Scientist: A tyrosine on the bacterial ribonuclease VapC lies where two helices of a 94-residue minibinder meet this target.

The target sequence is: MSYLIDTDIIIYSIKGNSTVHDNFSRNEKIPKSISVITYGELLSGAKKSQNPARNLAVVYRIRELFPVIDVDRAVIETFSDLKARGQRTGSVVDDMDLLIAATALTYNLTLVTNNIKHFQKIEGLKIENWSKP

The starting binder is: DKAKIRLFRQMLQQLILQAHAVQMQAKRIARKAKSEEEGEEEHVTEDDIEILEEKKQEYADAKKKILDAVKALAELRGNPEFRELLQMLRDHLN

The two are predicted to dock like this:
Amino acid sequence: MSYLIDTDIIIYSIKGNSTVHDNFSRNEKIPKSISVITYGELLSGAKKSQNPARNLAVVYRIRELFPVIDVDRAVIETFSDLKARGQRTGSVVDDMDLLIAATALTYNLTLVTNNIKHFQKIEGLKIENWSKP
Amino acid sequence: DKAKIRLFRQMLQQLILQAHAVQMQAKRIARKAKSEEEGEEEHVTEDDIEILEEKKQEYADAKKKILDAVKALAELRGNPEFRELLQMLRDHLN
């Protein structure tokens, strides 16, 4: 079992959310990664913040703690399958969220996110919400 | 020494991640091959095979890198945390 940690959960952790911290502690020994999409969102948030130098240092520490998974051809194949399927069923999921889901499916990871509503529509995707006990 | 153990833990995590990628790509190919046998439109492509070979190579590279690190970090073999990581690596490879 391995986890892909979504952006919102990382932000909850940075902000000191006790429930998220408890979940990280319970799963300390289970491998955890972040998508390059999540890394980009964290970088963007840090660069536009009131204290970019401090917040970039936090983001770089997160990169040291979690392998960053790139979007390669394998992920793009999965993404294209999900996007085509969603277009046929009328399901609307943002492309960045689809890329995160595609990363999780390609690497057989459990996605950790508070955004259950958007991701639960994606068949085969395993999801946990670490903002809840 | 904590920094070296952290780096080694990350190498082990990367190795396991690449093993998953190989398994999932192999599963995709198997699913497409079965669909093809049943007369459905989906079939195994040249890109599917290339992706599998790329993932296998990435796994082999990650394996070589961590095995080289085991040799380079011989001084840490007395450290309990490092021994735990070595056991996890042995379990993965077996």

Colleague: Every structure and outcome here is computed, so these are a model's predictions of binding, with nothing measured.

Scientist: R28, on the binder's first helix, hydrogen-bonds to target T78. Is predicted binding lower or higher after R28M?

Colleague: Far lower. The model cannot place this mutant reliably. Methionine lacks arginine's charge and hydrogen-bond donors, which probably matter here.

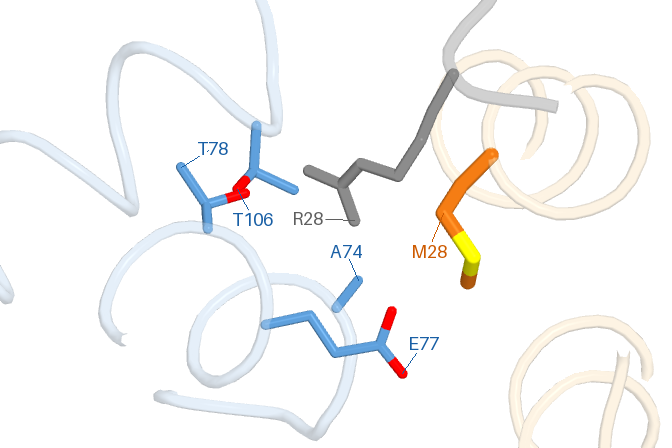
R28M near target T78 and E77, with the old side chain gray, the new one orange and target residues blue. Only one of the repeated predictions is pictured each time, with dashes for its possible hydrogen bonds; a bond that most other predictions lack is treated as absent in the text.

Scientist: I51, on the binder's second helix, rests against target R73 and A74. Is I51E neutral?

Colleague: No, it's predicted to be detrimental, and the docking becomes uncertain. Despite the nearby arginine, this spot seems to prefer nonpolar packing.

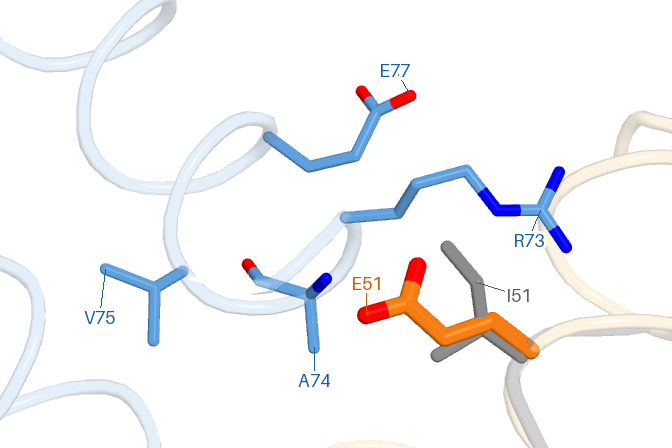
I51E overlaid on the earlier pose, near target R73 and A74.

Scientist: Imagine only R28I, replacing the arginine that bonds to target T78. How would affinity compare?

Colleague: Predicted affinity is far lower, with no dependable pose. Both hydrophobic replacements fare badly, suggesting a need for the polar tip.

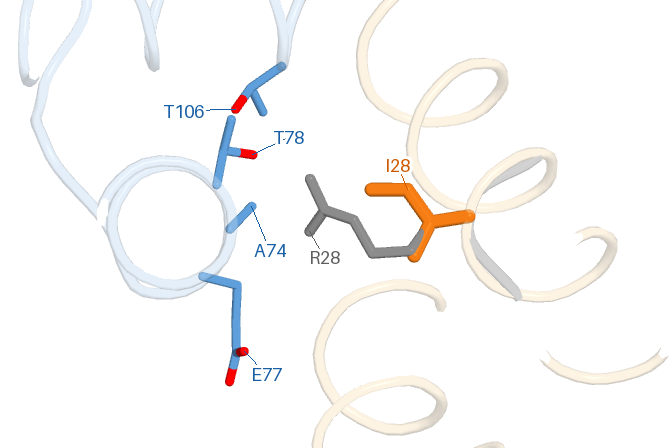
R28I overlaid on the earlier pose, near target E77 and T78.

Scientist: Binder Q13 lies against target P31 and P67. What's the predicted effect of Q13I?

Colleague: Negative. No clear binding arrangement emerges, though a wholly nonpolar side chain may be a poor match here.

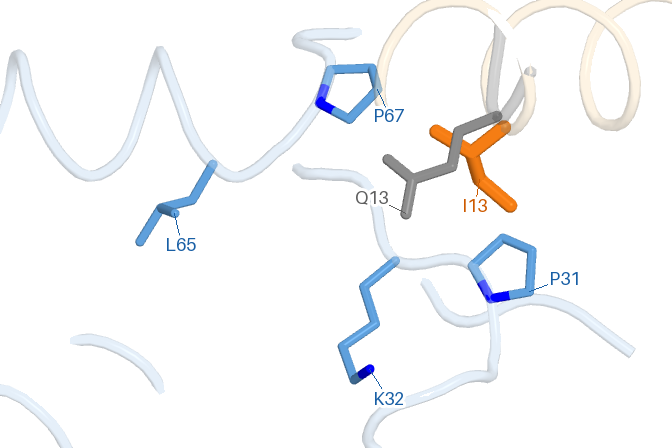
Q13I overlaid on the earlier pose, near target P31 and P67.

Scientist: Binder H20 touches that target tyrosine, Y107. How does H20N look?

Colleague: Promising: predicted binding improves greatly, making this the running best. Asparagine keeps the contact and adds a hydrogen bond to the Y107 backbone, which its short amide seems well placed to reach.

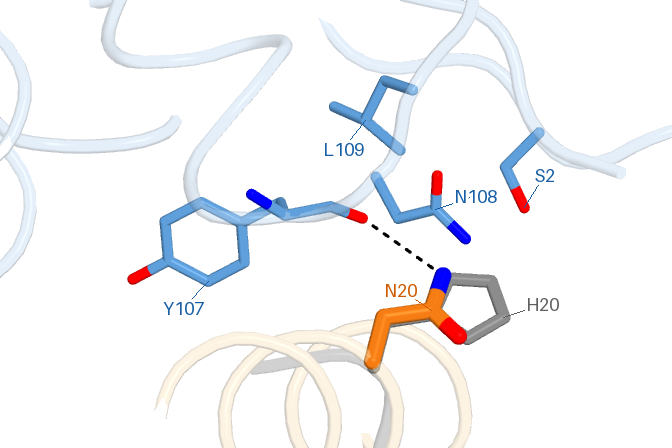
H20N beside target Y107 and N108.

Scientist: With binder N20 bonded to that backbone, is predicted binding lower or higher after N20E?

Colleague: Far lower, and the placement is unreliable. Glutamate is longer, charged and unable to donate a hydrogen bond, any of which could spoil the fit.

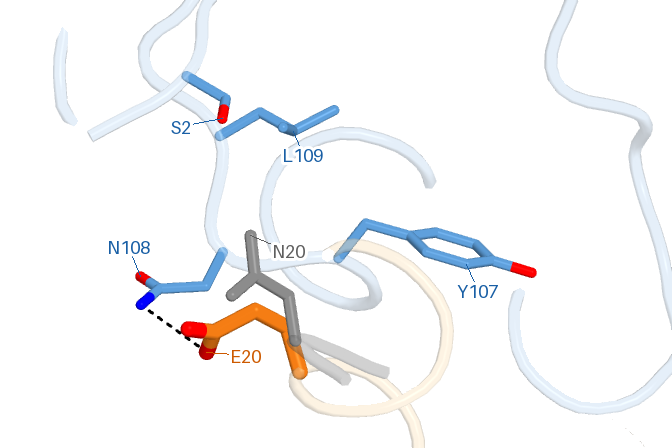
N20E beside target Y107 and N108.

Scientist: Binder Q10 hydrogen-bonds to the backbone of target E64. Is Q10Y neutral?

Colleague: No, it's predicted to be beneficial, and joins H20N in the running best. Tyrosine lies against target E64, F66 and P67, and binder E84 gains packing with target K29. The ring's broad contact probably outweighs the lost bond.

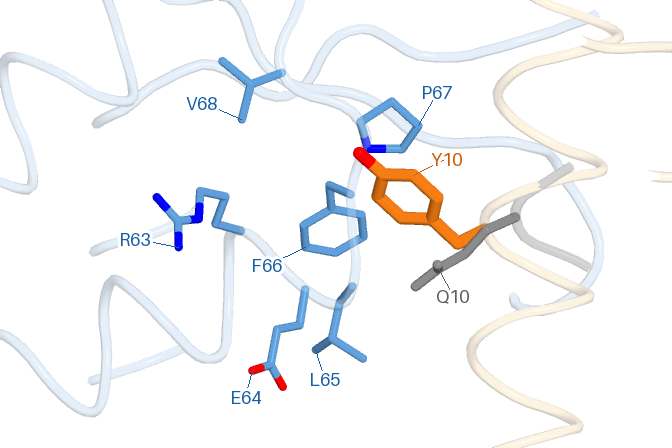
Q10Y beside target E64, F66 and P67.

Scientist: Suppose a mutant differs from the running best only by I51N, where isoleucine meets target R73 and A74. How would affinity compare?

Colleague: It's expected to be far lower. Asparagine keeps only A74, while binder R28 leaves target T78 for salt bridges with E77 and D81. As with glutamate, losing nonpolar surface is the likely cost.

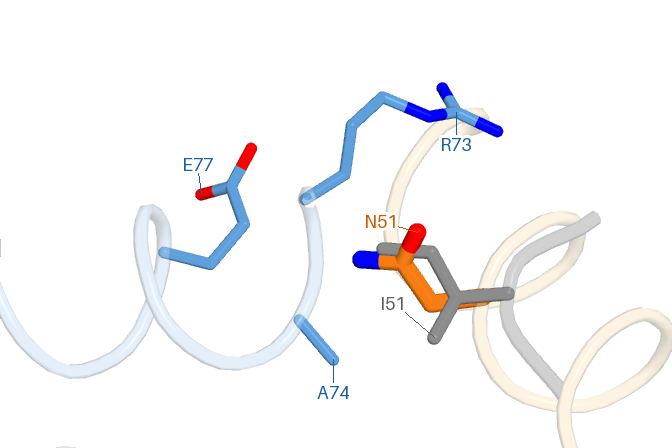
I51N near target R73, A74 and E77.

Scientist: Binder Q13 now bonds to the backbone of target L65 as well as touching P31 and P67. What's the predicted effect of Q13N?

Colleague: Neutral, so glutamine stays. Asparagine touches both prolines without the backbone bond, suggesting that bond is dispensable.

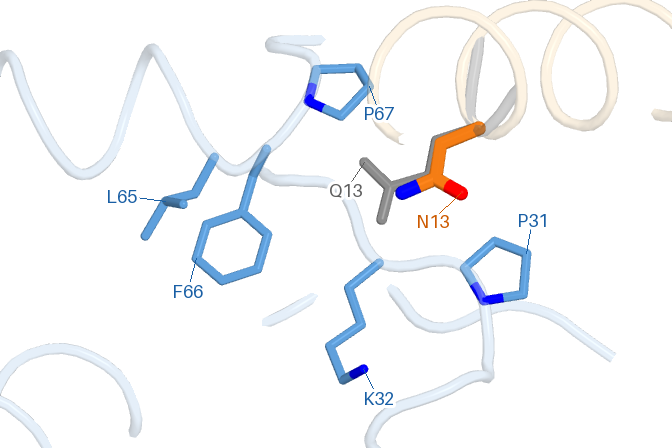
Q13N near target P31, L65 and P67.

Scientist: Binder Q14 leans on target P67. How does Q14M look?

Colleague: Unremarkable, with predicted binding about the same, and it isn't kept. Methionine also touches P67, apparently serving equally well. Binder R28 trades target T78 for a salt bridge with D81.

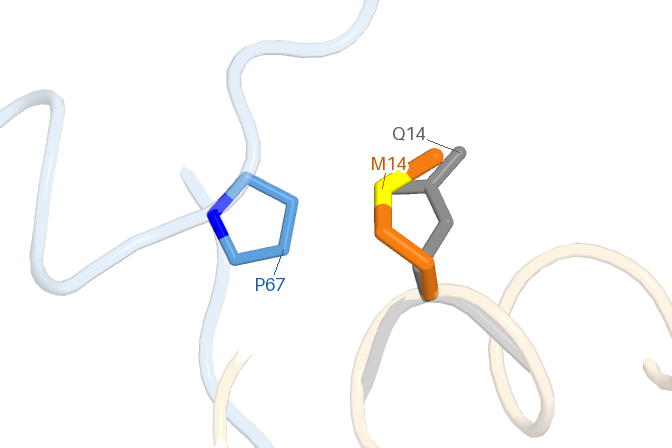
Q14M beside target P67.

Scientist: Binder A69, on the second helix, has no lasting target contact. Is predicted binding lower or higher after A69F?

Colleague: Neither, essentially, so alanine stays. Phenylalanine finds no steady partner either, presumably being too far away.

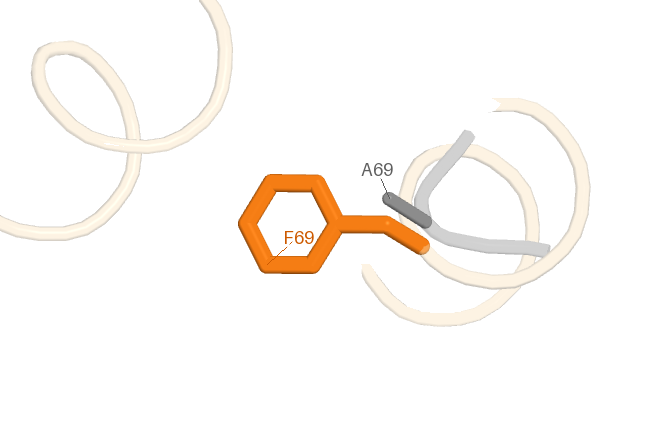
A69F, with no target residue close enough to draw.

Scientist: Binder R9 only grazes target E28. Is R9E neutral?

Colleague: No, it's detrimental in the predictions. Glutamate makes no stable contact, and binder Y10 loses its packing against target E64. Repulsion from E28 may contribute, though so faint a contact leaves the cause uncertain.

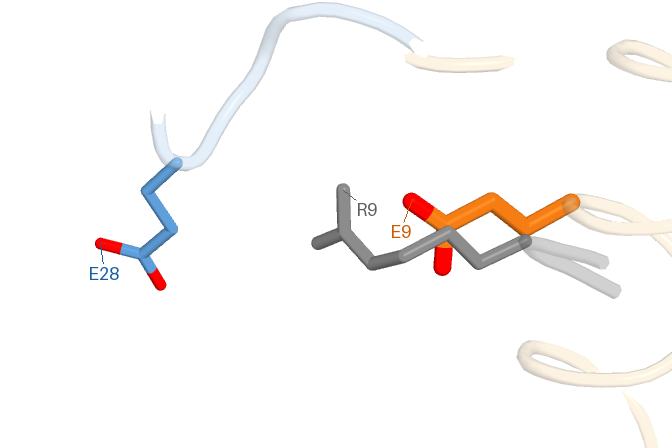
R9E near target E28.

Scientist: Imagine N20M alone, replacing the asparagine that touches target Y107 and bonds to its backbone. How would affinity compare?

Colleague: Modelled affinity is far lower. Methionine touches Y107 without the hydrogen bond, as histidine does, which points to that bond as asparagine's advantage.

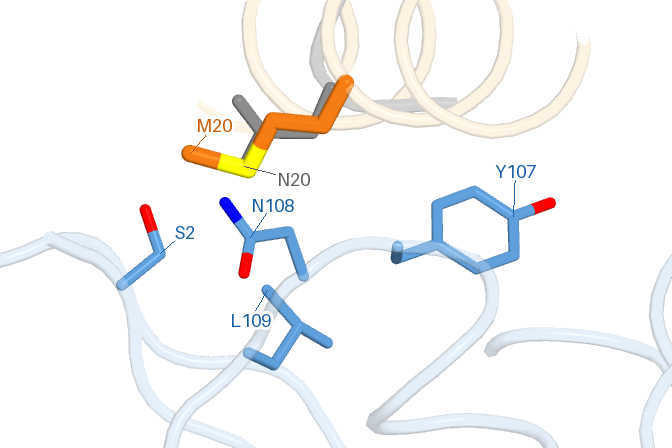
N20M beside target Y107 and N108.

Scientist: What's the predicted effect of Q13T, replacing the glutamine that contacts target P31, P67 and the L65 backbone?

Colleague: Strongly positive, and it enters the running best. Threonine keeps both prolines and drops the backbone bond. So does asparagine, so contacts alone don't explain the gain. Perhaps a compact branched shape fits best, provided it is smaller and more polar than isoleucine.

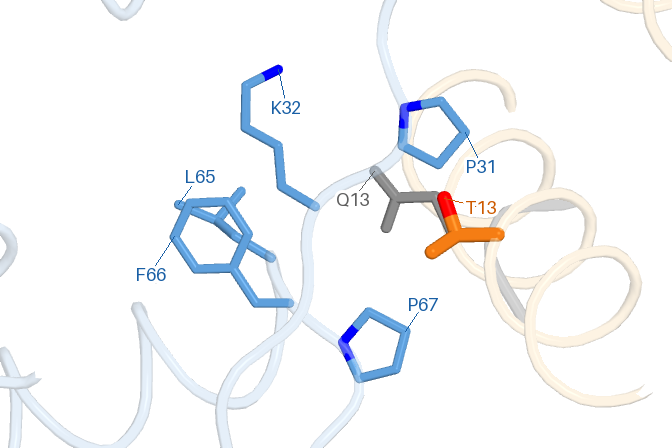
Q13T near target P31, L65 and P67.

Scientist: Binder K55 forms a salt bridge with target D72 and a hydrogen bond with Y107. How does K55N look?

Colleague: Poor; predicted binding deteriorates sharply. Both links vanish, probably because asparagine is short and uncharged. Binder E58 no longer sits near the like-charged D72, but that evidently doesn't compensate.

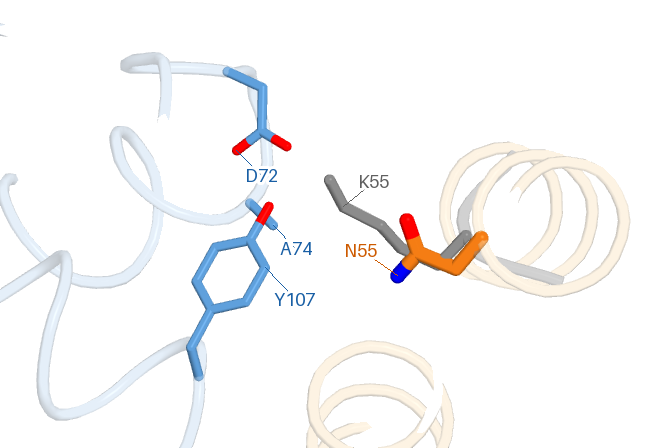
K55N near target D72 and Y107.

Scientist: Binder D47 pairs with target R73 but sits near the target's negative E77. Is predicted binding lower or higher after D47G?

Colleague: Essentially the same, so aspartate stays. Glycine has no steady contact, and binder R28 gains a salt bridge with target D81. Losing an attraction and a repulsion together may roughly cancel out.

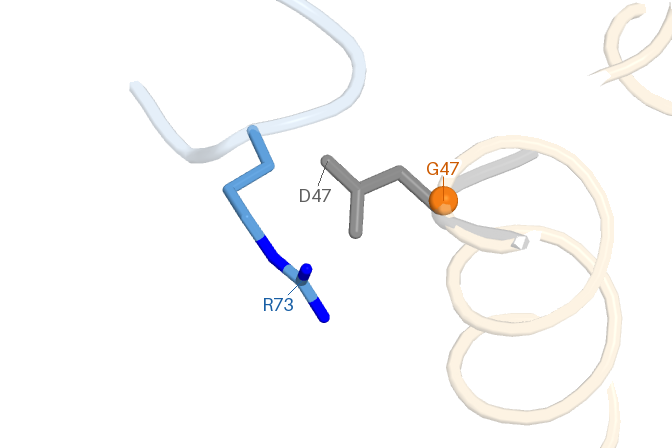
D47G near target R73.

Scientist: Binder Y10 covers target E64, F66 and P67. Is the reversal, Y10Q, neutral?

Colleague: No, it's predicted to be detrimental. The E64 backbone bond returns, but binder Q14 loses target P67, and binder L17 loses target S33 and P67. Tyrosine seems to help seat its neighbors along the helix.

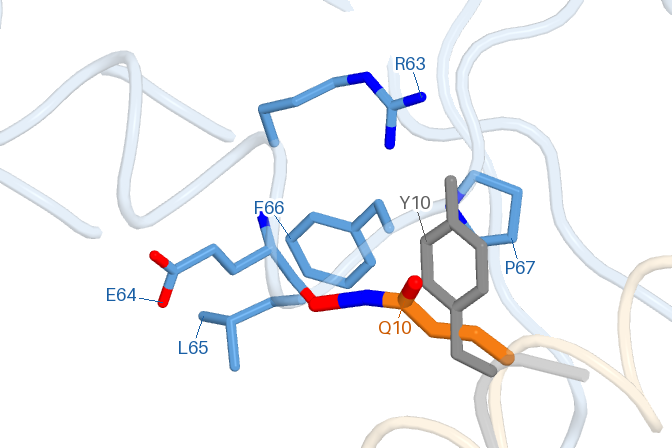
Y10Q beside target E64, F66 and P67.

Scientist: E84, on the binder's third helix, packs and forms a salt bridge with target K29. With only E84W changed, how would affinity compare?

Colleague: Predicted affinity is comparable, and the substitution isn't kept. Tryptophan still touches K29. Binder R9 gains a salt bridge and backbone hydrogen bond with target E28, and binder R28 pairs with target D81, possibly offsetting the lost bridge.

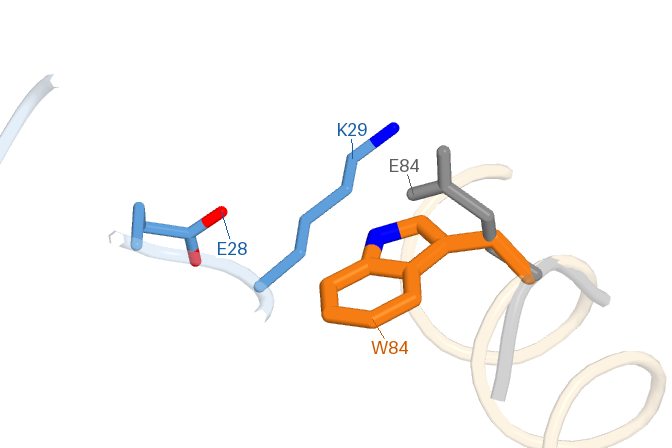
E84W near target E28 and K29.

Scientist: Binder M24 nestles against target T106 and N108. What's the predicted effect of M24L?

Colleague: Strongly negative. Leucine retains N108 but loses T106. Although similarly hydrophobic, it probably lacks the flexible reach to span both.

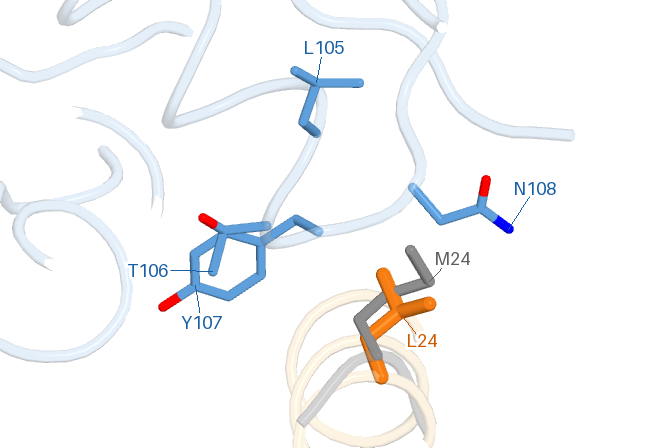
M24L near target T106 and N108.

Scientist: Which design comes out best overall?

Colleague: Q10Y+Q13T+H20N, which has a confidently modelled interface and is predicted to bind far better than the start.

Its sequence is: DKAKIRLFRYMLTQLILQANAVQMQAKRIARKAKSEEEGEEEHVTEDDIEILEEKKQEYADAKKKILDAVKALAELRGNPEFRELLQMLRDHLN

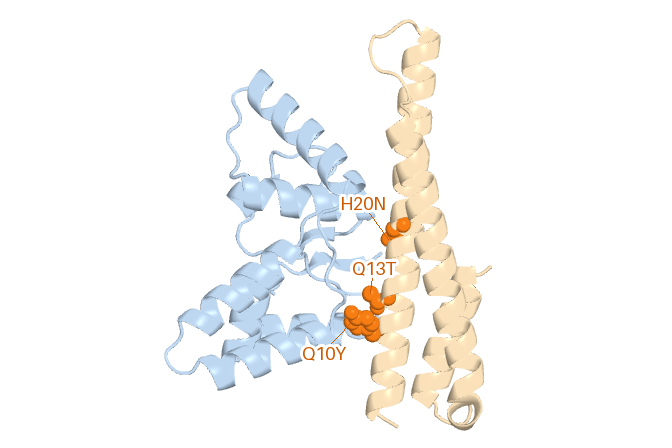
The final complex, with the target pale blue, the binder pale orange and the Q10Y+Q13T+H20N side chains as orange spheres.

Scientist: What does this target want from a binder?

Colleague: On the binder's first helix, the predictions favor an aromatic ring at 10 against target F66 and P67, a small, polar threonine at 13 against the two prolines, and a short amide at 20 bonding to the backbone of target Y107. Flexible methionine suits binder position 24, and arginine suits 28, near target T78. On the second helix, they favor nonpolar packing at 51 and lysine at 55, linking target D72 and Y107.

Binder positions 14, 47, 69 and 84 tolerate the substitutions tried. The predictions argue against glutamate at 9 or 20, hydrophobic replacements at 13, 20 or 28, polar ones at 51, and shorter side chains at 24 or 55.